# Changing a minibinder against a Dorea RNase A-like domain-containing protein

The target is an RNase A-like domain-containing protein from Dorea, or possibly one domain of it.

Target sequence: MGYREYEKKLEYYQKLYDKTYMKIFFASLGDFGHMDEFHINMSNYKLKERLVKNDKEKKLKMASSFYGQKEEILKMTQDLLVDSAEELAEYMADEDDDEPWILMGNLSNNVTGRAFLRDRSHDWKEGPLTCSRFIIAIQKNHDGERFHVTSCYPVF

Starting minibinder: MEEIVRRFDKLLDEFRRIAEERGVSLRDRVRRYSRIKALFVEVLQNPDLPPEEISKILEEAQEEIDKL

Predicted structure:
Amino acid sequence: MGYREYEKKLEYYQKLYDKTYMKIFFASLGDFGHMDEFHINMSNYKLKERLVKNDKEKKLKMASSFYGQKEEILKMTQDLLVDSAEELAEYMADEDDDEPWILMGNLSNNVTGRAFLRDRSHDWKEGPLTCSRFIIAIQKNHDGERFHVTSCYPVF
Amino acid sequence: MEEIVRRFDKLLDEFRRIAEERGVSLRDRVRRYSRIKALFVEVLQNPDLPPEEISKILEEAQEEIDKL
């Protein structure tokens, strides 16, 4: 991709991903990175079950959840992505980059995070561990104008 | 685990400092910074990694800084 072509795409995405678009995008997400299913106010039992359930394929080594009012958790994640819109435009304009894009932020005052870790014996590791930050993992859609959040969860 | 987190936080801070000092483009910052964060997530998701494997991952993260 040539420099002039990249610049034209960057300008396009900078205009597309303004704060209004990002707010509308988040208002339409019911399953933002599967947060409702896996990562919001999950019981210790549910987190442990997730680690054990797919252990045969060794897909998941950590299960974590946010805790707090759902509205505040979603606003926290939205704020990080909105504040990263300029970087998102750079990521989307670079058509040669097909790697996932990782954002990291700190938990808000009224949001906490908890994780369980799996060990090699198909048992979860002892106790809940406290998380202090979170990640958003993003991948490009095939349509070229959109992206999707593949994961959003607390980390250490 | 707290020590590993501190080491990655130090690496991320060092990345930002050096990238700003050398005027690294936002495109290159976004790509490399994301790679360092992905290495960090790999360690967080593999708590049983031997110390030598963790050291290799930290060295790989340092290499991203060295390429600035």
């Amino acid at each position: 991709m040539g420099y002039r072509e990249y610049e034209k795409k960057l300008e396009y995405y900078q205009k597309l991903y303004d704060k209004t678009y990002m707010k509308i995008f988040f208002a339409s997400l019911g399953d933002f990175g599967h947060m409702d299913e896996f990562h919001i106010n999950m019981s210790n039992y549910k987190l442990k079950e997730r680690l054990v359930k797919n252990d045969k394929e060794k897909k998941l080594k950590m299960a974590s959840s946010f805790y707090g009012q759902k509205e505040e958790i979603l606003k926290m994640t939205q704020d990080l992505l909105v504040d990263s819109a300029e970087e998102l435009a750079e990521y989307m304009a670079d058509e040669d980059d097909d790697e996932p894009w990782i954002l990291m932020g700190n938990l808000s005052n009224n949001v906490t995070g908890r994780a369980f870790l799996r060990d090699r014996s198909h048992d979860w590791k002892e106790g809940p561990l406290t998380c202090s930050r979170f990640i958003i993992a993003i991948q490009k859609n095939h349509d070229g104008e959109r992206f999707h959040v593949t994961s959003c969860y607390p980390v250490f | 685990m707290e020590e590993i987190v501190r080491r990655f936080d130090k690496l991320l801070d060092e990345f930002r400092r050096i990238a700003e000092e050398r005027g690294v483009s936002l495109r290159d910052r976004v790509r490399r910074y994301s790679r360092i964060k992905a290495l960090f997530v790999e360690v967080l998701q593999n708590p049983d990694l031997p110390p030598e494997e963790i050291s290799k991952i930290l060295e790989e993260a340092q290499e991203e800084i060295d390429k600035l």

All structures and outcomes here are computed predictions, with no experimental measurement behind them.

## Val30→Ile

Val30→Ile is inferior to the starting design by the score. Valine, in the binder's second helix, packs against the target's Glu87 and Trp101. Isoleucine adds just one carbon, yet the mutant has no reliably predicted binding mode, which suggests little spare room. The starting design remains the baseline.

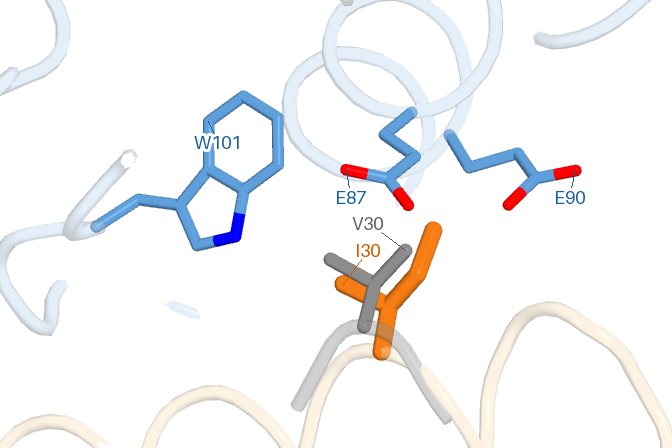
Val30→Ile near Glu87, Glu90 and Trp101, with the old side chain gray, the new one orange and target residues blue. The close-ups each come from a single predicted structure, whose polar contacts are dashed; the description keeps to bonds found in a majority of the models.

## Asp9→Trp and Asn46→Asp

With Asp9→Trp and Asn46→Asp, the score is essentially unchanged. Asp9, in the first helix, forms a salt bridge with the target's Arg133. Tryptophan instead packs on Met104, Arg133 and Val155 and hydrogen-bonds to the backbone of Phe156. Loop position 46 only grazes the target's Lys61 either way.

Elsewhere, the binder's Met1 gains packing, but its Ser34, Pro47 and Asp48 lose contacts, and its Glu2 nears the target's like-charged Glu126. Gains and losses may cancel, and the baseline stands.

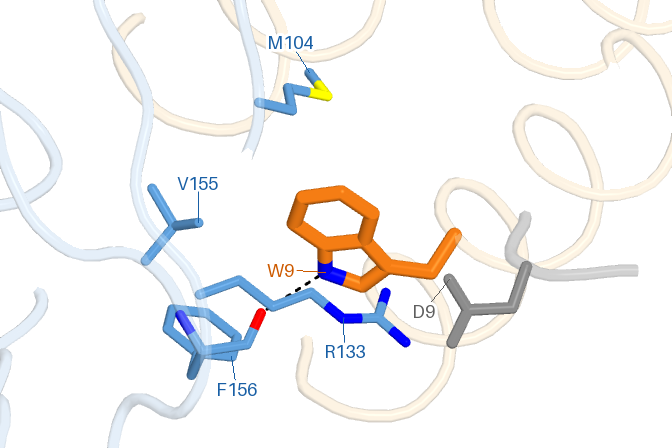
Asp9→Trp with the target's Met104, Arg133, Val155 and Phe156.

## Leu44→Tyr and Asn46→Gln

The mutant carrying Leu44→Tyr and Asn46→Gln is inferior by the score and is dropped. Leu44, late in the second helix, rests on the target's Val155 and Phe156, while Asn46 is peripheral. No dependable complex emerges. A large, hydroxyl-bearing ring may fit that nonpolar patch poorly, though neither change is tested alone.

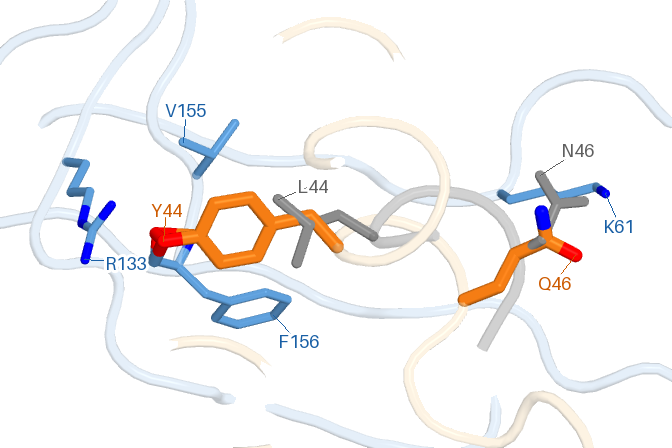
Leu44→Tyr and Asn46→Gln with the target's Lys61, Arg133, Val155 and Phe156.

## Arg31→Ala and Phe40→Trp

Arg31→Ala with Phe40→Trp proves far inferior by the score. In the baseline's second helix, Arg31 pairs with the target's Asp94 and Phe40 lies against its Met104. Alanine cannot make the salt bridge, and tryptophan needs more space than phenylalanine. Either could explain why the mutant's placement becomes uncertain, and neither is kept.

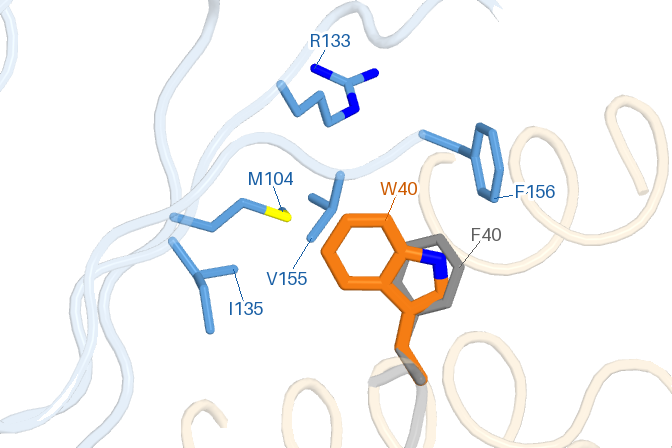
Phe40→Trp with the target's Met104, Arg133, Ile135, Val155 and Phe156.

## Met1→Phe

By the score, Met1→Phe is inferior. The binder's N-terminal methionine packs on the target's Phe156. Two aromatic rings might be expected to pair well, but the prediction finds no convincing arrangement. Methionine's flexibility may matter here, and it stays.

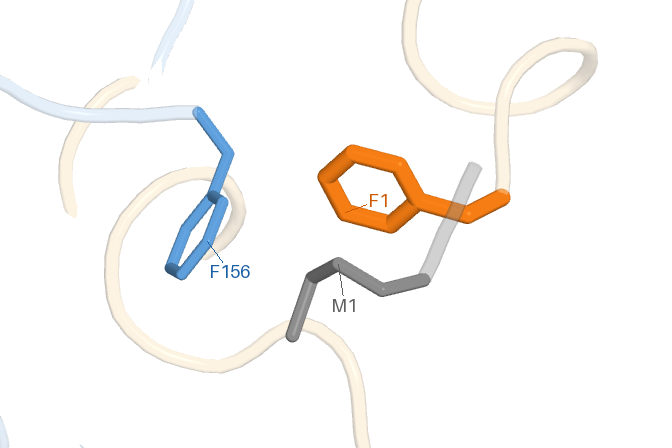
Met1→Phe beside the target's Phe156.

## Lys37→Asp and Asn46→Asp

Combining Lys37→Asp and Asn46→Asp gives a mutant that is far inferior by the score, and it is discarded. Lys37 reaches from the second helix to a target strand, packing on Ile102 and hydrogen-bonding to its backbone. Aspartate is short and cannot donate a hydrogen bond to a backbone carbonyl. The mutant has no trustworthy pose. Since Asp46 appeared earlier in a neutral pair, suspicion falls mainly on position 37.

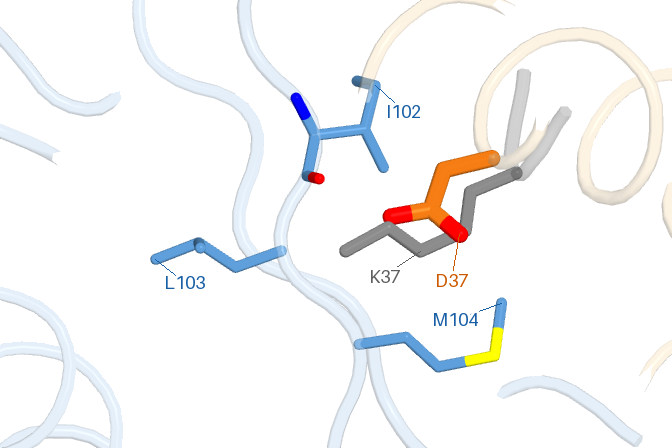
Lys37→Asp with the target's Ile102, Leu103 and Met104.

## Arg27→Lys and Pro47→Ser

Arg27→Lys with Pro47→Ser is far superior by the score and becomes the baseline. Early in the second helix, lysine keeps arginine's packing on the target's Tyr6 and Asp94, though not its salt bridge to Asp94. In the loop after that helix, Pro47 lay against the target's Leu117, whereas serine touches Lys61.

These contacts do not readily explain so large a gain. Removing proline may free the loop to settle, but the credit belongs to the pair.

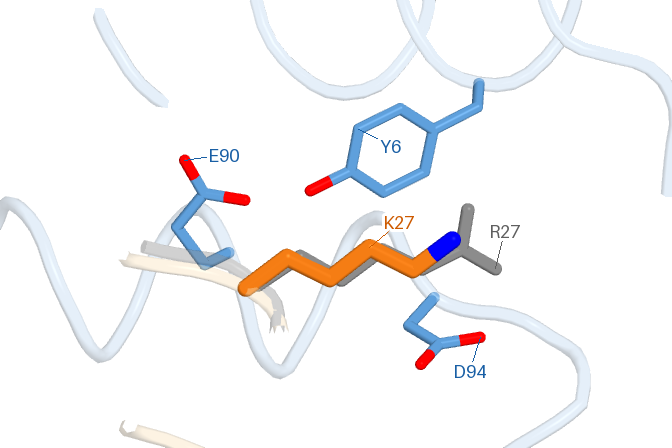
Arg27→Lys with the target's Tyr6, Glu90 and Asp94.

## Leu26→Lys and Gln45→Asn

Leu26→Lys and Gln45→Asn together leave the score about level. At the start of the second helix, Lys26 preserves leucine's packing on the target's Glu86 and Glu90 and adds a salt bridge to Glu86. At the other end, Gln45 hydrogen-bonds to the target's Tyr153 and, backbone to backbone, to Lys61. The shorter Asn45 only brushes these residues.

The binder's Lys27 also gains a salt bridge to the target's Asp94, and its Val30 and Arg31 add contacts. Gains at one end may offset losses at the other, and the baseline is retained.

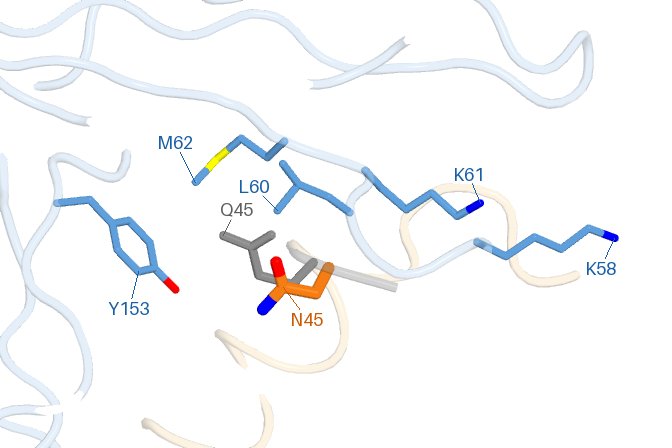
Gln45→Asn with the target's Lys58, Leu60, Lys61, Met62 and Tyr153.

## Val30→Arg and Leu44→Ala

The score marks Val30→Arg with Leu44→Ala as far inferior, so both are rejected. Val30 now sits against the target's Glu87, Tyr91 and Trp101. Arginine could complement the nearby acids but is probably too bulky for this site. Alanine, meanwhile, removes most of the side chain that covered the target's Val155 and Phe156. With both packing sites altered, no credible complex is predicted.

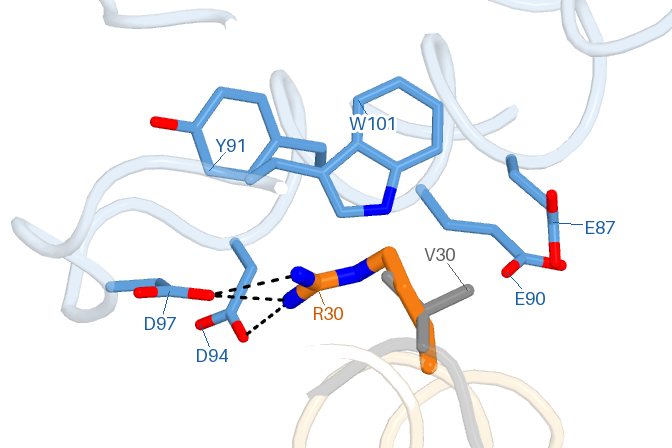
Val30→Arg with the target's Glu87, Glu90, Tyr91, Asp94, Asp97 and Trp101.

## Glu42→Tyr and Gln45→Asn

Glu42→Tyr plus Gln45→Asn is superior by the score, and this mutant takes over as the baseline. Position 42, in the second helix, has no consistent target contact before or after. Asn45 this time keeps the hydrogen bond to the target's Tyr153, while losing the backbone bond to Lys61. The binder's Asp48 now packs on Lys61 and forms a salt bridge with it.

The benefit may therefore be indirect, through a better-placed loop. Asn45 was also part of a neutral pair, so it cannot be credited alone.

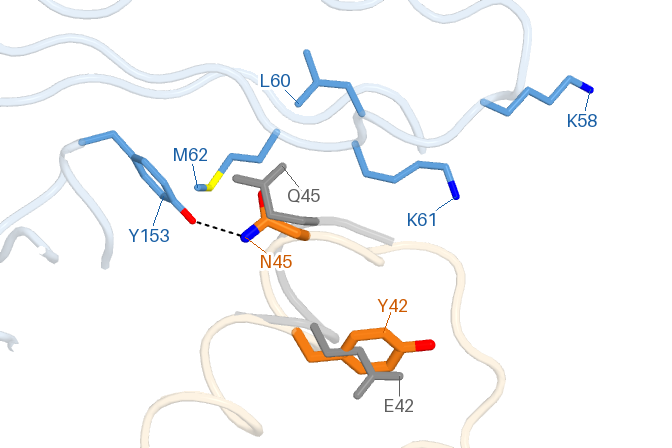
Gln45→Asn and Glu42→Tyr with the target's Lys58, Leu60, Lys61, Met62 and Tyr153.

## Val30→Ile

On this baseline, Val30→Ile is far inferior by the score. Isoleucine still packs on the target's Glu87 and Trp101, but trades Tyr91 for Glu90. The extra carbon may keep the helix from seating against the two aromatic residues. This agrees with the earlier results at position 30, and valine stays.

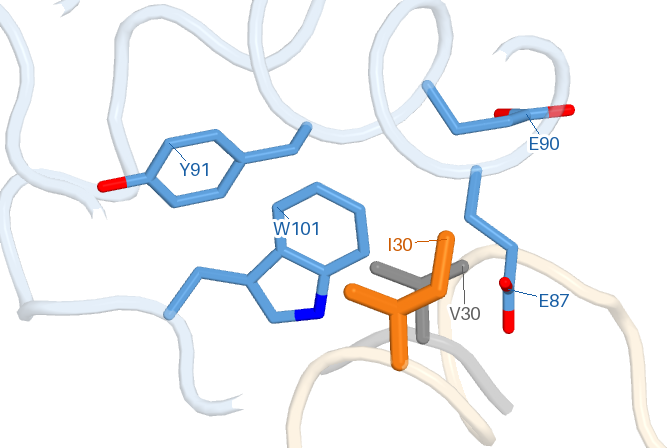
Val30→Ile with the target's Glu87, Glu90, Tyr91 and Trp101.

## Met1→Trp and Lys37→Trp

Introducing Met1→Trp and Lys37→Trp makes the design far inferior by the score. Met1 currently packs on the target's Leu117 and Phe156, while Lys37 lies along Ile102 and Met104 and bonds to the Ile102 backbone. Both slender, flexible chains become broad rings, and the binder no longer has a well-defined position. Crowding at either site is plausible, and the baseline holds.

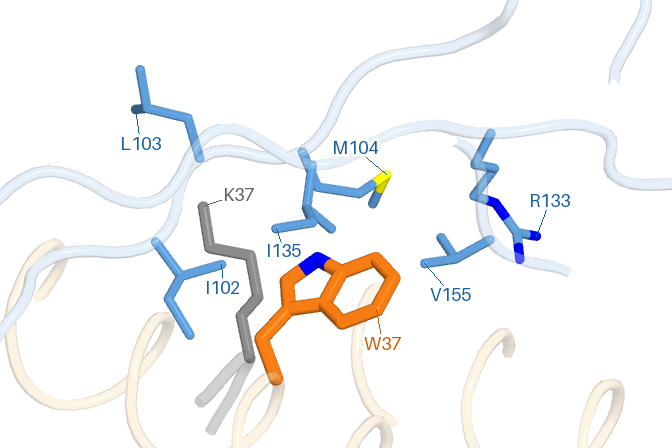
Lys37→Trp with the target's Ile102, Leu103, Met104, Arg133, Ile135 and Val155.

## Asp9→Gln

Asp9→Gln comes out far inferior by the score and is set aside. Glutamine is polar but neutral, so it cannot replace aspartate's salt bridge to the target's Arg133, and no reliable pose is found. This single change suggests that the charge pair helps anchor the first helix. Tryptophan may have compensated earlier through packing that glutamine cannot offer.

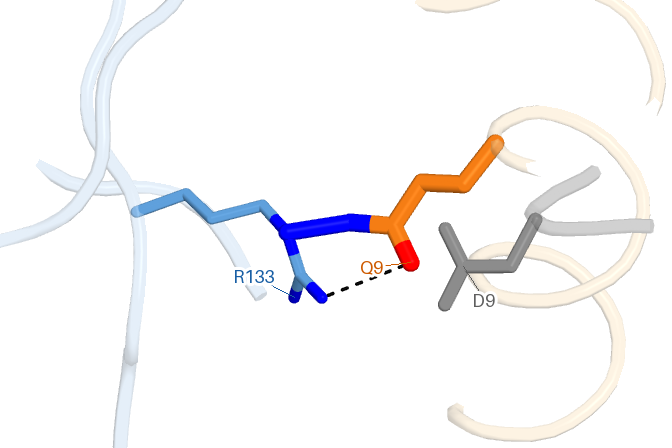
Asp9→Gln beside the target's Arg133.

## Asp9→Trp and Leu49→Ser

Paired with Leu49→Ser, Asp9→Trp is far inferior by the score. Trp9 gives up the salt bridge and packs on the target's Met104 and Arg133, without its earlier contacts to Val155 and Phe156. Loop residue Leu49 had no consistent target contact, and serine only skims the target's Arg120.

The binder's Leu12 and Val41 gain packing, but its Val30 loses the target's Tyr91, and its Ser34 and Asn45 lose their hydrogen bonds. Such scattered effects suggest that the binder shifts. Either change could be responsible, and neither is carried forward.

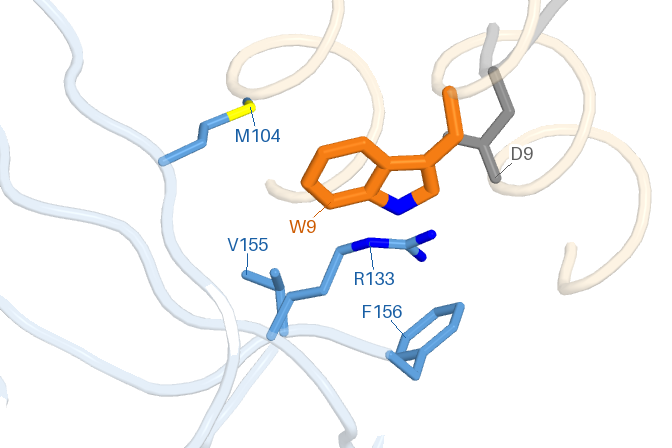
Asp9→Trp with the target's Met104, Arg133, Val155 and Phe156.

## Ser47→Asp and Leu49→Ile

Ser47→Asp with Leu49→Ile is inferior by the score, leaving the baseline in place. Ser47 by now makes only glancing contact with the target's Lys61 and Arg120. Aspartate packs on Lys61 and forms a salt bridge with the target's Arg118, while position 49 stays off the interface.

However, the binder's Asp48 loses its packing and salt bridge with Lys61, and its Lys27 loses packing on the target's Asp94. A new charge pair may be worth little when it displaces an existing one, though Ile49 could also affect the loop.

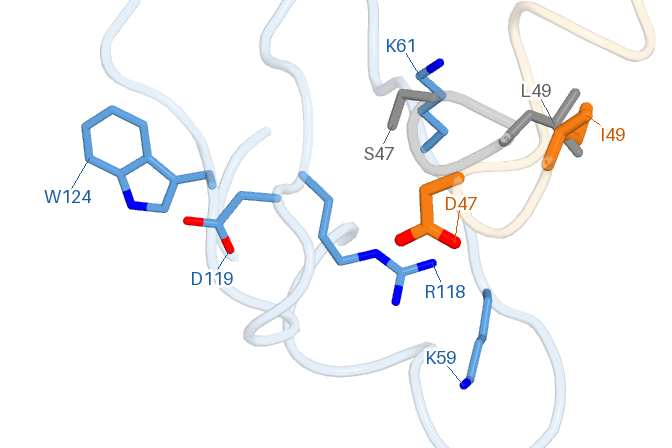
Ser47→Asp and Leu49→Ile with the target's Lys59, Lys61, Arg118, Asp119 and Trp124.

## Ser34→Ile and Lys37→Met

The score shows Ser34→Ile with Lys37→Met to be far inferior. Ser34 and Lys37, about one helical turn apart, both hydrogen-bond to the backbone of the target's Ile102. Neither nonpolar replacement can do so through its side chain, and isoleucine also adds bulk. The predicted placement is unreliable, perhaps because the strand's backbone is left without polar partners. Both original residues stay.

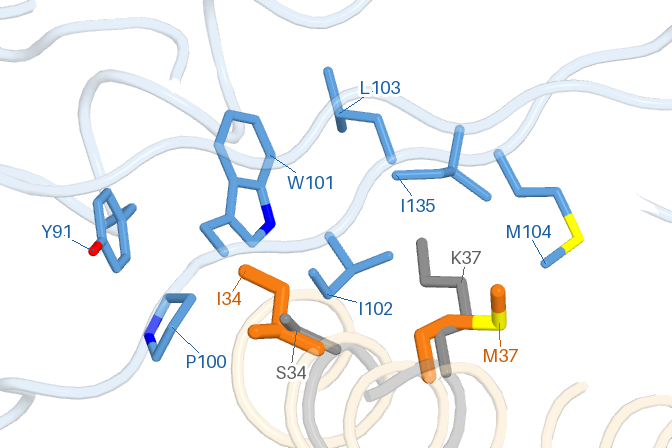
Lys37→Met and Ser34→Ile, laid onto the earlier design's pose, with the target's Tyr91, Pro100, Trp101, Ile102, Leu103, Met104 and Ile135.

## Arg6→Lys

Arg6→Lys makes no appreciable difference to the score. Neither residue at this first-helix position engages the target consistently, and the positive charge is conserved. The baseline keeps arginine.

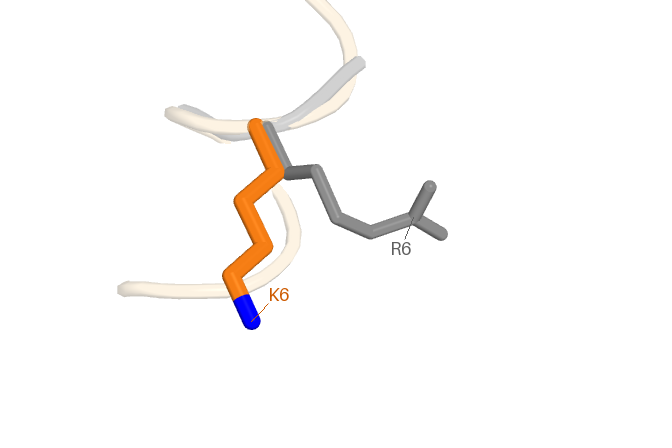
Arg6→Lys, with no target residue close enough to be drawn.

## Ser47→His

Ser47→His is superior by the score and becomes the baseline. Where serine scarcely reached the target, histidine packs on Lys61, Leu117 and Arg118 and hydrogen-bonds to the backbones of Lys61 and Arg118. Its ring offers both a packing surface and polar nitrogens, which probably helps it bridge two target loops. Unlike Asp47, it comes with no loss of the binder's Asp48 salt bridge.

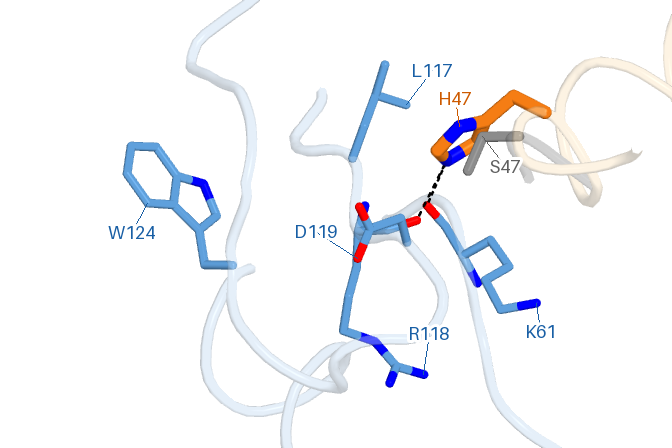
Ser47→His with the target's Lys61, Leu117, Arg118, Asp119 and Trp124.

## The resulting design

The best design overall carries Arg27→Lys, Glu42→Tyr, Gln45→Asn and Pro47→His, the last by way of serine. It is far superior to the start by the score, and its interface is predicted with confidence.

Final sequence: MEEIVRRFDKLLDEFRRIAEERGVSLKDRVRRYSRIKALFVYVLNNHDLPPEEISKILEEAQEEIDKL

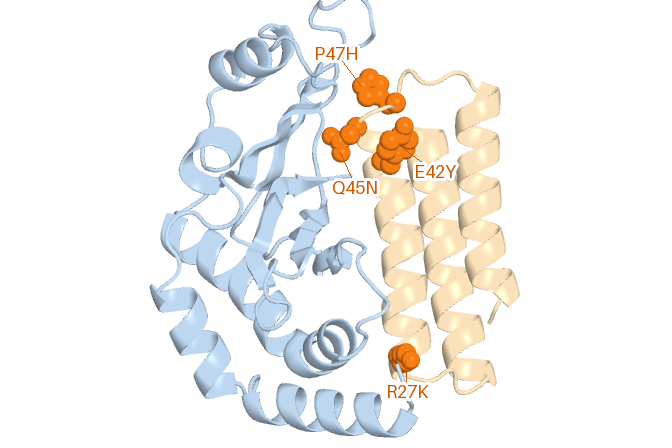
The whole final complex, with the target pale blue, the binder pale orange and side chains that differ from the start as orange spheres.

## What this target wants from a binder

The predictions favor a second helix that combines closely fitted nonpolar residues with polar anchors. Binder position 30 prefers a compact valine against the target's Glu87, Tyr91 and Trp101. The binder's Phe40 and Leu44 cover the target's Met104, Met62, Val155 and Phe156. Positions 34 and 37 appear to need hydrogen-bonding side chains, serine and lysine, for the target's Ile102 backbone, while Asn45 bonds to its Tyr153. The binder's Lys27 and Arg31 supply positive charge near the target's Asp94. Much of this evidence comes from paired changes, so individual contributions remain uncertain.

Outside that helix, the predictions favor a flexible methionine at position 1, against the target's Leu117 and Phe156, and aspartate at position 9, opposite its Arg133. In the binder's loop, they favor histidine at 47 for packing and backbone hydrogen bonds, with Asp48 paired to the target's Lys61.

The predictions argue against added bulk at position 30, aromatic rings at position 1, stripping the polar groups from positions 34 and 37, and removing the charge at position 9 without compensation. Mutants that resize Phe40 or Leu44 also fare poorly, as do those that gain a contact while giving up several established ones.